The target was the UPF0235 protein CME64_12610 from a Halobacteriovoraceae bacterium, or possibly one domain of it.

Target sequence: MAEEDWYSPIGENEVVIHLKVIPGASKNEVVGPYDGMLKVKLCAPPVDGKANKELIKYLSKITHSSRGDFKILSGLKSKTKKIQCRSSVVPFISDCFA

Its binding site lay around the C-terminal helical region and was approached by a helical minibinder of 83 residues.

Starting binder sequence: SPEEEMKRIIREALRRGLTWLQGKRLYEELHARFPAQRKLLGKALDRGAAKYFEKFRKAKGKKARRRVLREMFKSVFEDVLRN

Folding the sequences together gives this model.
């Protein structure tokens, strides 16, 4: 069930992803679920507009989505973020951590 | 046309049958190879994902989830052929 997962459904077409961003990494990487959040390493400076742009760019790349498909609902200046997107992203992100 | 070439590839793949991984890789390849058709592909993916989302969430373990993804990608490709 979703309480152990890093996302919450909004109807059939969308989800909210609960992310923990780890900045200053050598590469972008989906690490996996941790404490009800998806841990993601970013090769970007922490907690500014550039980190948010890099996060959205990375997520759109690995899910084959447009950057406009992602809406940051909360955490613009925080490492903990909630992002609204299409449910279709879930299988692709899940495949990053077996 | 690029769209008709993409659809020809999809028809042949569906005729052979696809595993979940082959379905995923085909989607990725088509998305990369046919940029003008990305909107068509993306809408089909969104509809297929929505159709199979509850089944995917409820699937227990890797094997069951992969069976759901196989069905989902088959549905996605059939949707693309329908336009």
């Amino acid at each position: 069930m979703a309480e152990e997962d890093w996302y919450s459904p909004i109807g059939e077409n969308e989800v909210v992803i609960h992310l923990k961003v780890i900045p200053g990494a050598s590469k972008n990487e989906v690490v996996g679920p941790y404490d009800g959040m998806l841990k993601v390493k970013l090769c970007a400076p922490p907690v500014d507009g550039k980190a948010n742009k890099e996060l959205i760019k990375y997520l759109s790349k690995i899910t084959h989505s447009s950057r406009g498909d992602f809406k940051i609902l909360s955490g613009l200046k925080s490492k903990t973020k909630k992002i609204q997107c299409r449910s279709s992203v879930v299988p692709f992100i899940s495949d990053c951590f077996a | 046309s690029p769209e008709e070439e993409m659809k020809r590839i999809i028809r042949e793949a569906l005729r052979r049958g696809l595993t979940w991984l082959q379905g995923k890789r085909l989607y990725e390849e088509l998305h990369a190879r046919f940029p003008a058709q990305r909107k068509l592909l993306g809408k089909a993916l969104d509809r297929g994902a929505a159709k199979y989302f509850e089944k995917f969430r409820k699937a227990k373990g890797k094997k069951a989830r992969r069976r759901v993804l196989r069905e989902m990608f088959k549905s996605v490709f059939e949707d693309v052929l329908r336009n």

On the target, the site included helical S87, S88, V90, P91, F92 and D95, strand residues Y7, P9, V15 and R86, and loop residues E12, N13 and H64. The binder faced it with helices 2, 3 and 4. All structures were computer models, and all effects on binding were predictions scored from them, not measurements. Each design was made from, and compared with, the best so far, called the parent sequence. Replacements always refer to the binder.

F53N, in helix 3, gave a large predicted loss. The phenylalanine had covered target Y7, P9, V15, S87 and V90, whereas asparagine only grazed Y7 and P9. A short, polar amide was probably a poor substitute for a ring on this largely nonpolar patch.

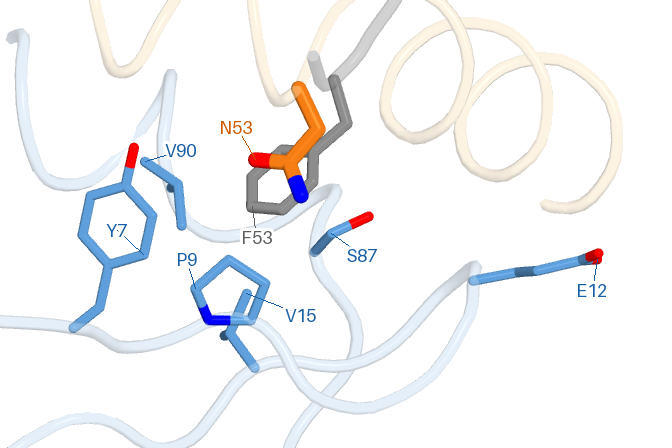
F53N beside target Y7, P9, V15, S87 and V90, with the old side chain gray, the new one orange and target residues blue. Only one of the repeated predictions is pictured each time, with dashes for its possible hydrogen bonds; some don't hold up in repeat predictions, and the text doesn't count them.

D46Q, also in helix 3, was superior by the score. Aspartate had formed a salt bridge with target R86 and a hydrogen bond with S88. Glutamine kept neither but still lay against R86, while binder A50 and F53 came into contact with target E12. The longer, neutral side chain may have let the helix settle more favorably. D46Q entered the parent sequence.

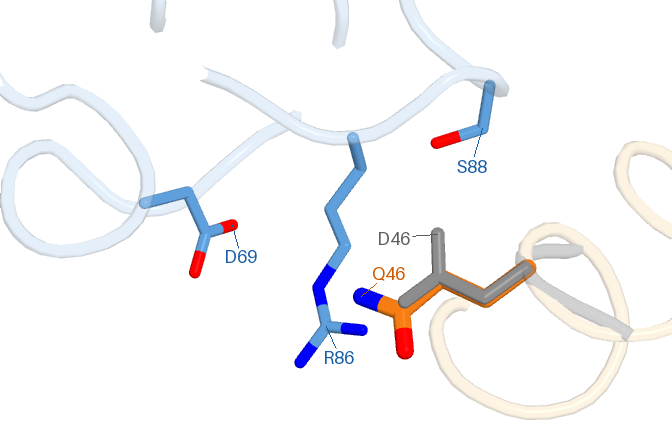
D46Q with target D69, R86 and S88.

K24G, in helix 2, was predicted to be severely damaging, and the binder could no longer be placed reliably. Lysine had rested against target F92 and formed a salt bridge with D95. Glycine could supply neither interaction, and it also tends to destabilize helices.

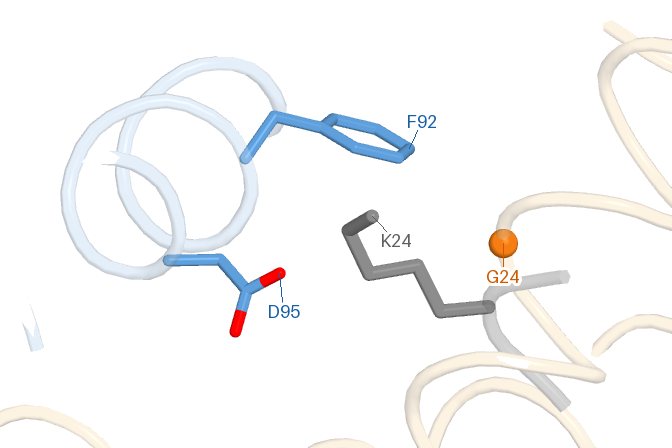
K24G with target F92 and D95.

F53M brought a large predicted loss. Methionine reached target Y7, S87 and V90, but not P9, E12 or V15, which the ring had touched in the parent sequence. Hydrophobicity alone thus seemed insufficient, perhaps because a flexible chain covers the patch less well than a broad, rigid ring.

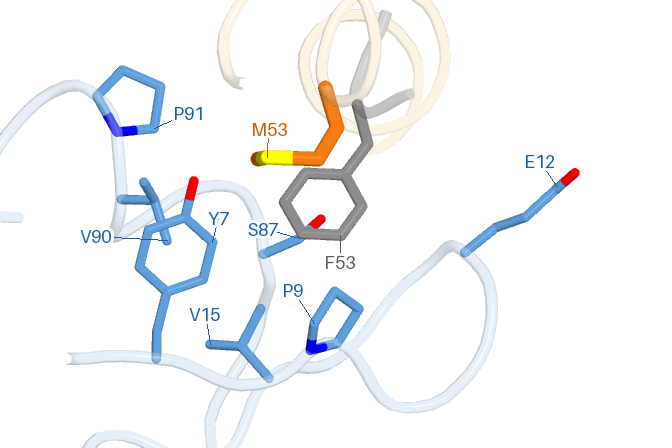
F53M among target Y7, P9, E12, V15, S87 and V90.

Q46F + A50D + F56A, all in helix 3, was far inferior by the score and yielded no dependable model of the complex. The original residues had contacted target R86, E12 and V90, respectively. An aspartate near E12 could have been repelled, and alanine offered V90 little surface, but the effects could not be separated.

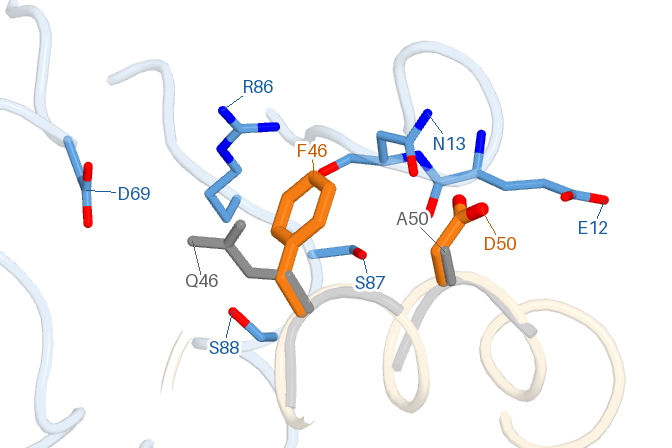
Q46F + A50D laid onto the earlier design's pose, near target E12, N13, R86 and S88.

For E28L, in helix 2, the predicted loss was large and the binding geometry uncertain. Glutamate had lain against target H64, with a hydrogen bond to it in the starting model. Leucine cannot make such a bond, which suggested that this histidine needed a polar partner.

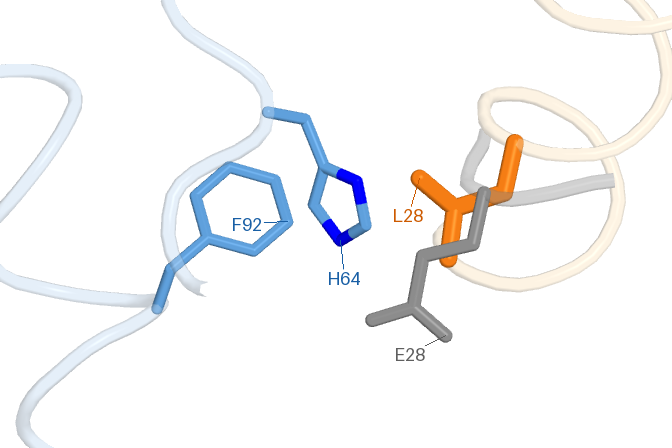
E28L with target H64 and F92.

Y27F + E28A + F53H was predicted to be highly damaging, again without a trustworthy placement. Binder Y27, in helix 2, had touched target H64 and F92, and it lost only its hydroxyl. However, the carboxylate beside H64 was also removed, and the ring over Y7 and V15 became smaller and more polar. Any of these could have contributed.

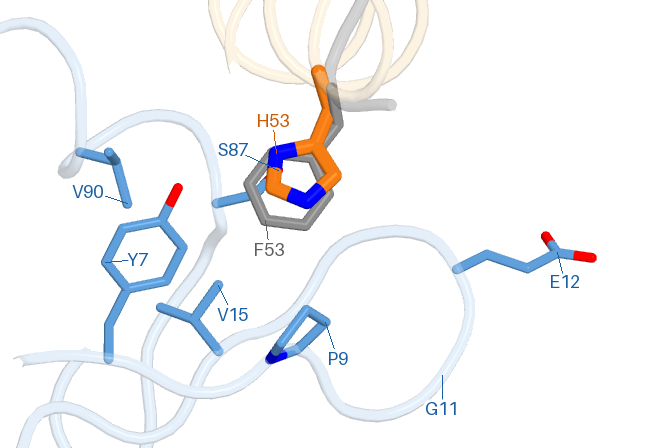
F53H with target Y7, P9, E12, V15, S87 and V90.

A50Y produced a large predicted loss. Alanine had touched target E12, and tyrosine extended this contact to N13, while binder F53 lost touch with E12. The bulky ring may have crowded the loop, although the contacts did not establish this.

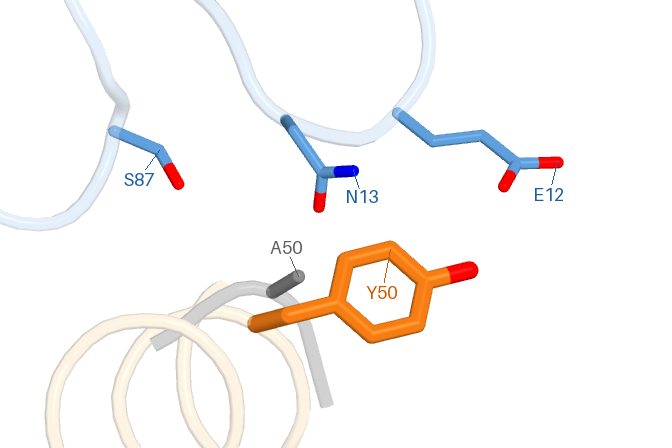
A50Y beside target E12, N13 and S87.

F73I, in helix 4, was predicted to be advantageous. Phenylalanine had contacted target F92, whereas isoleucine made no persistent contact with the target, and binder W20 shifted its packing from D95 to P91. The smaller side chain may have allowed a better fit between the tryptophan and the proline ring. F73I joined D46Q in the parent sequence.

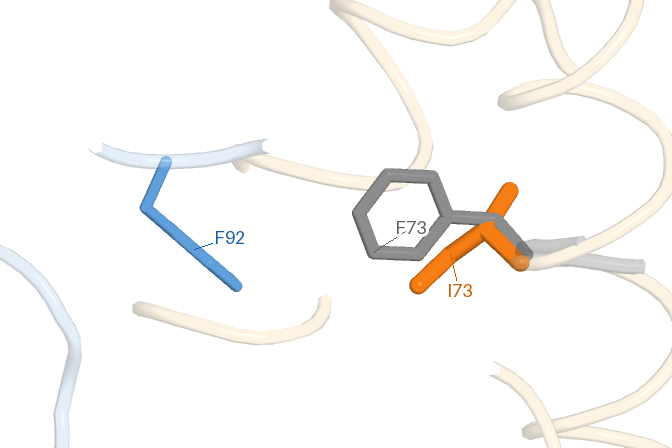
F73I with target F92.

L21E, in helix 2, was predicted to be tolerated, with essentially no change. Leucine had only brushed target D95, and glutamate found no lasting partner, as expected of a peripheral position. A salt bridge appeared between binder R65 and target E4 without evident benefit, and the parent sequence was retained.

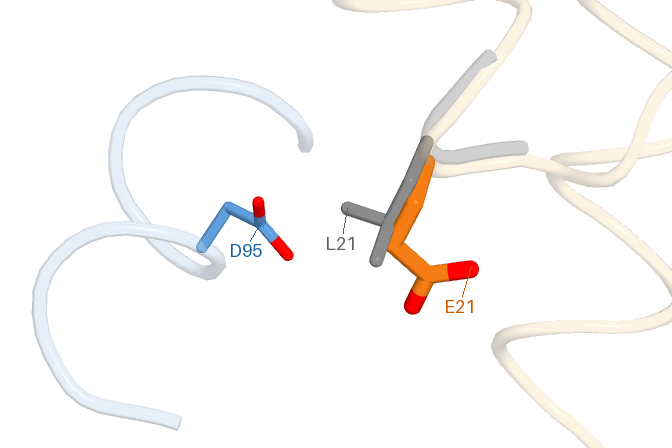
L21E near target D95.

L45Q, in helix 3, was far inferior by the score. Leucine had sat against target S88 and F92. Glutamine still touched F92 and hydrogen-bonded to the backbone of S88, but that bond apparently did not compensate for placing a polar group beside the aromatic ring.

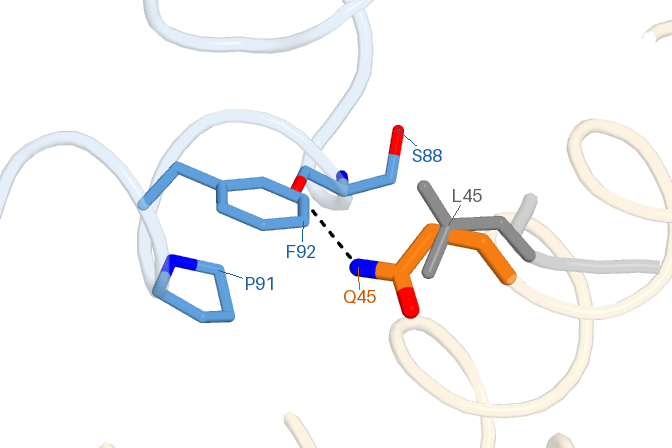
L45Q with target S88, P91 and F92.

With R65Y, in helix 4, came a large predicted loss. Arginine had formed a salt bridge with target E3, while tyrosine lay against S94, F97 and A98. Binder W20, H31 and A50 lost their contacts with target P91, H64 and E12, respectively. Accommodating the ring may therefore have shifted the binder from a better position.

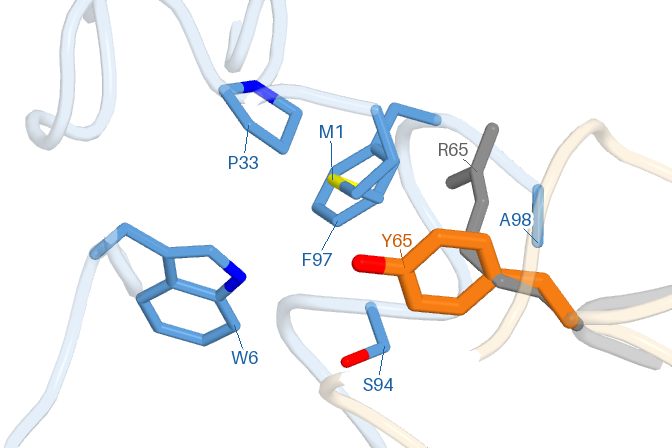
R65Y with the old binder laid onto the new pose, near target S94, F97 and A98.

L45H gave a predicted loss, though a smaller one than L45Q. Histidine contacted target S88 and F92 just as leucine had, so the contacts alone did not explain the result. Its ring may have preserved some packing while being too polar for the position.

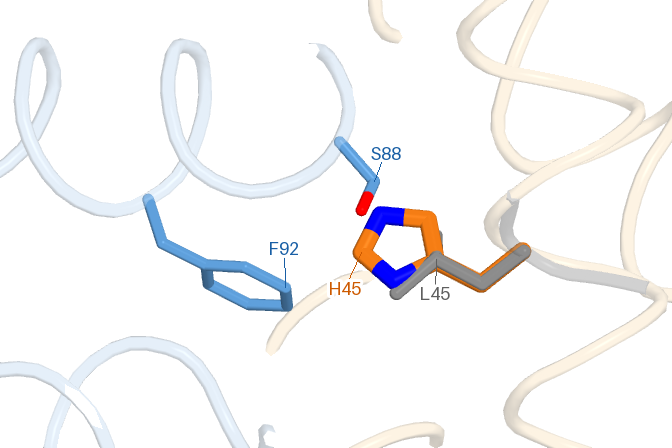
L45H with target S88 and F92.

L45G was predicted to be severely damaging. The contacts from this position to target S88 and F92 vanished, and binder K24 also lost F92, while binder E28 lost a hydrogen bond to target H64. Removing the leucine probably left a gap and loosened the neighboring interface.

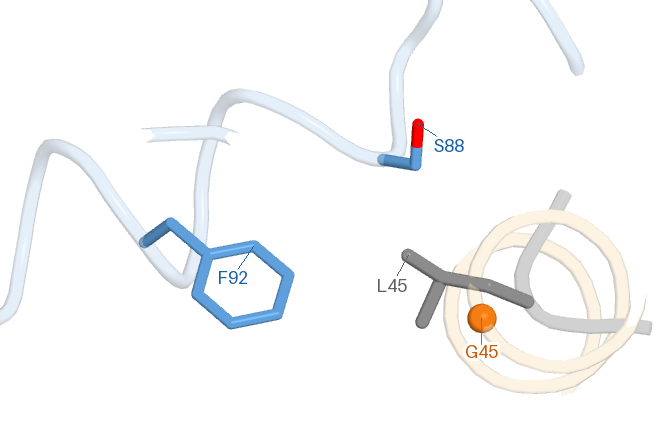
L45G with target S88 and F92.

K24L led to a large predicted loss, and no binding arrangement could be assigned with confidence. Unlike glycine, leucine favors helices and offered a nonpolar surface for target F92, but it could not pair with D95. Together, the two replacements pointed to the importance of lysine's charge and reach.

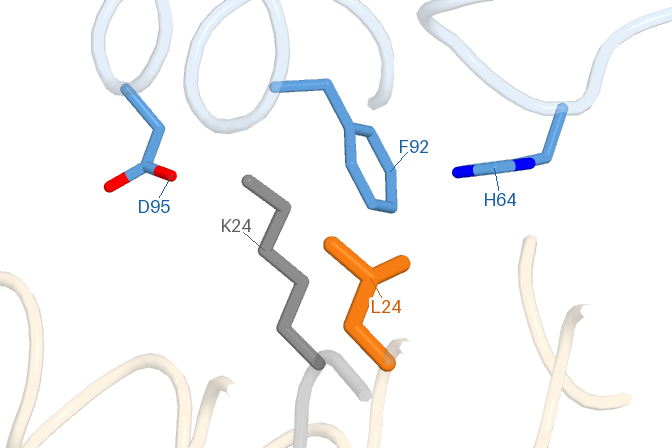
K24L with target H64, F92 and D95.

K24M + F53R + R65G scored far below the parent sequence and left the binder's position unresolved. It removed the charges that had paired with target D95 and E3, and put a charged group in place of the ring over Y7, P9 and V15. The result agreed with earlier losses at positions 24 and 53 without isolating a cause.

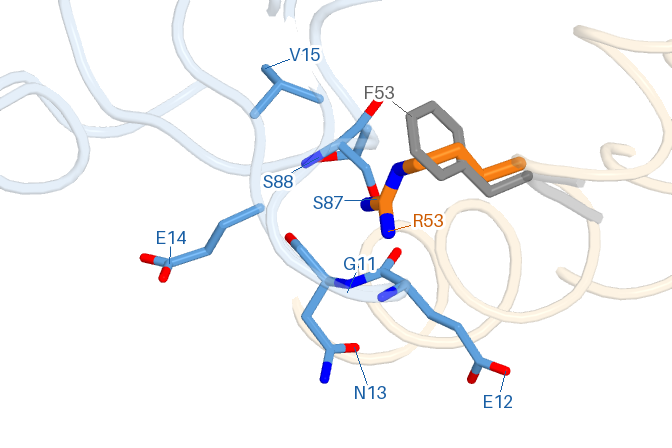
F53R laid onto the earlier design's pose, near target E12, V15, S87 and S88.

F53Y + R65V + R66V also gave a large predicted loss. Tyrosine kept target Y7 and P9 but lost E12, V15 and S87, possibly because its hydroxyl did not fit. In helix 4, V65 touched target A98 instead of pairing with E3, and V66 gave up the arginine's salt bridge with D95. The loss could not be assigned to any one replacement.

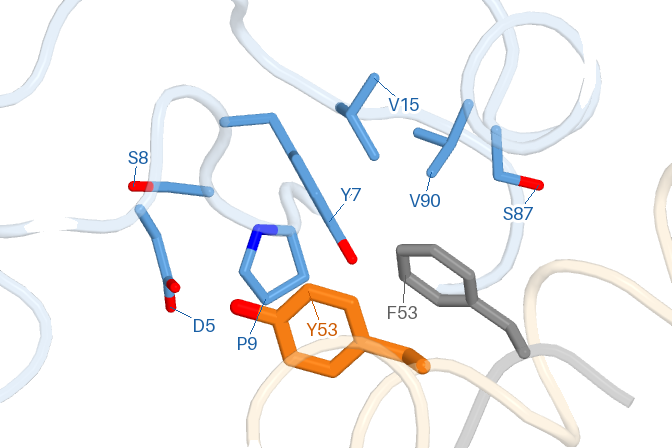
F53Y with target Y7, P9, V15, S87 and V90.

R57W, in helix 3, was inferior by the score. Tryptophan rested on target Y7 and P9, as arginine had, while binder F53 lost contact with E12. The contacts offered no clear explanation, although a flexible, positive side chain may better suit the target's acidic N-terminal region.

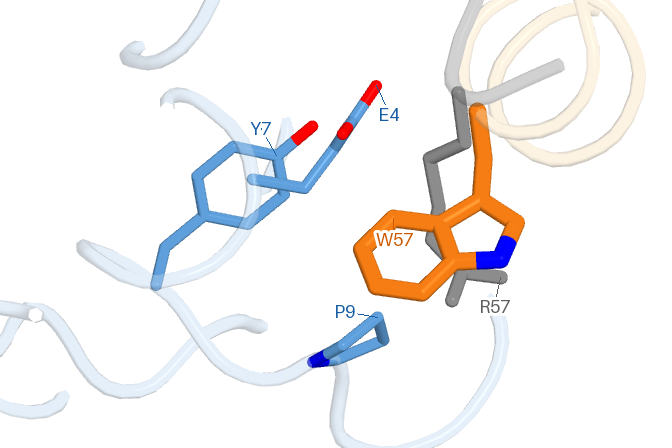
R57W with target E4, Y7 and P9.

Q46R + F56Y + R65E brought a predicted gain. R46 lay against target R86 despite their like charges, which is plausible because guanidinium groups can stack. Y56 preserved the phenylalanine's contact with target V90, while E65 lost the salt bridge with E3 and had no stable target partner. Binder F53 exchanged its contact with target P9 for one with V90. No replacement could be credited individually, and all three were carried forward.

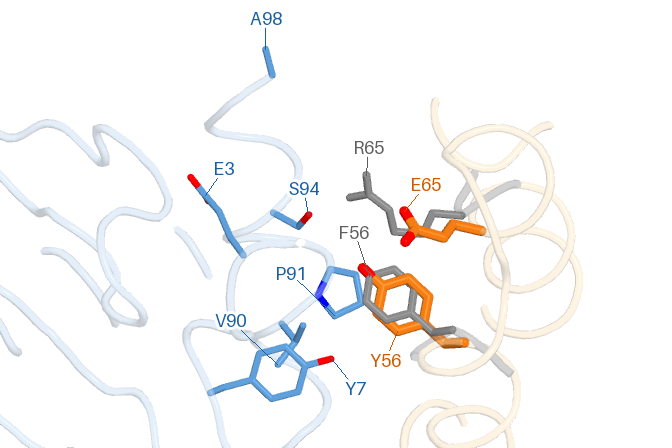
F56Y + R65E with target E3, Y7, V90, P91, S94 and A98.

This design was the best overall. It differed from the start by D46R + F56Y + R65E + F73I, was far superior to it by the score, and had a confidently predicted interface.

Final binder sequence: SPEEEMKRIIREALRRGLTWLQGKRLYEELHARFPAQRKLLGKALRRGAAKYFEKYRKAKGKKAERRVLREMIKSVFEDVLRN

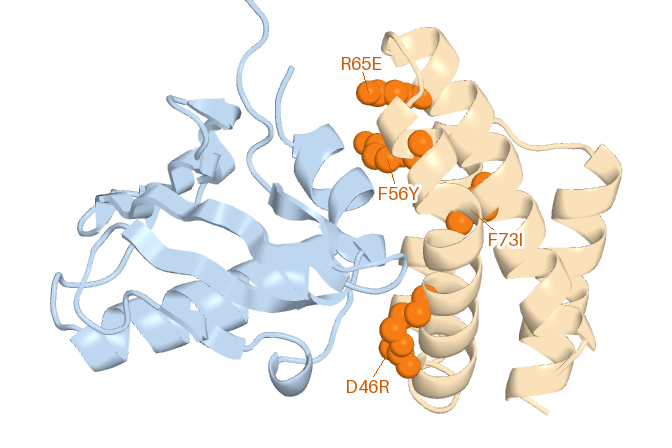
The whole final complex, with the target pale blue, the binder pale orange and the side chains that differ from the start as orange spheres.

The predictions favored a binder that combined fitted nonpolar packing with selected polar contacts. Phenylalanine was preferred at position 53, over target Y7, V15, S87 and V90, and leucine at 45, against target S88 and F92. Lysine at 24 served both target F92 and D95, and glutamate at 28 offered target H64 a hydrogen bond. Around these, alanine suited position 50 beside the target's E12 loop, and arginine suited 57 beside Y7 and P9. Binder W20 and L69 covered target P91, and binder Y27 and H31 met F92 and H64, although none was tested alone.

There was more latitude elsewhere. Glutamine was favored over aspartate at 46 and isoleucine over phenylalanine at 73, position 21 accepted glutamate, and R46, Y56 and E65 were supported as a set. The models argued against removing the charge at 24 or 28, placing polar residues or glycine at 45, exchanging the ring at 53, and introducing bulky aromatics at 50, 57 or 65. An added contact or salt bridge was not in itself a sign of stronger predicted binding to this target.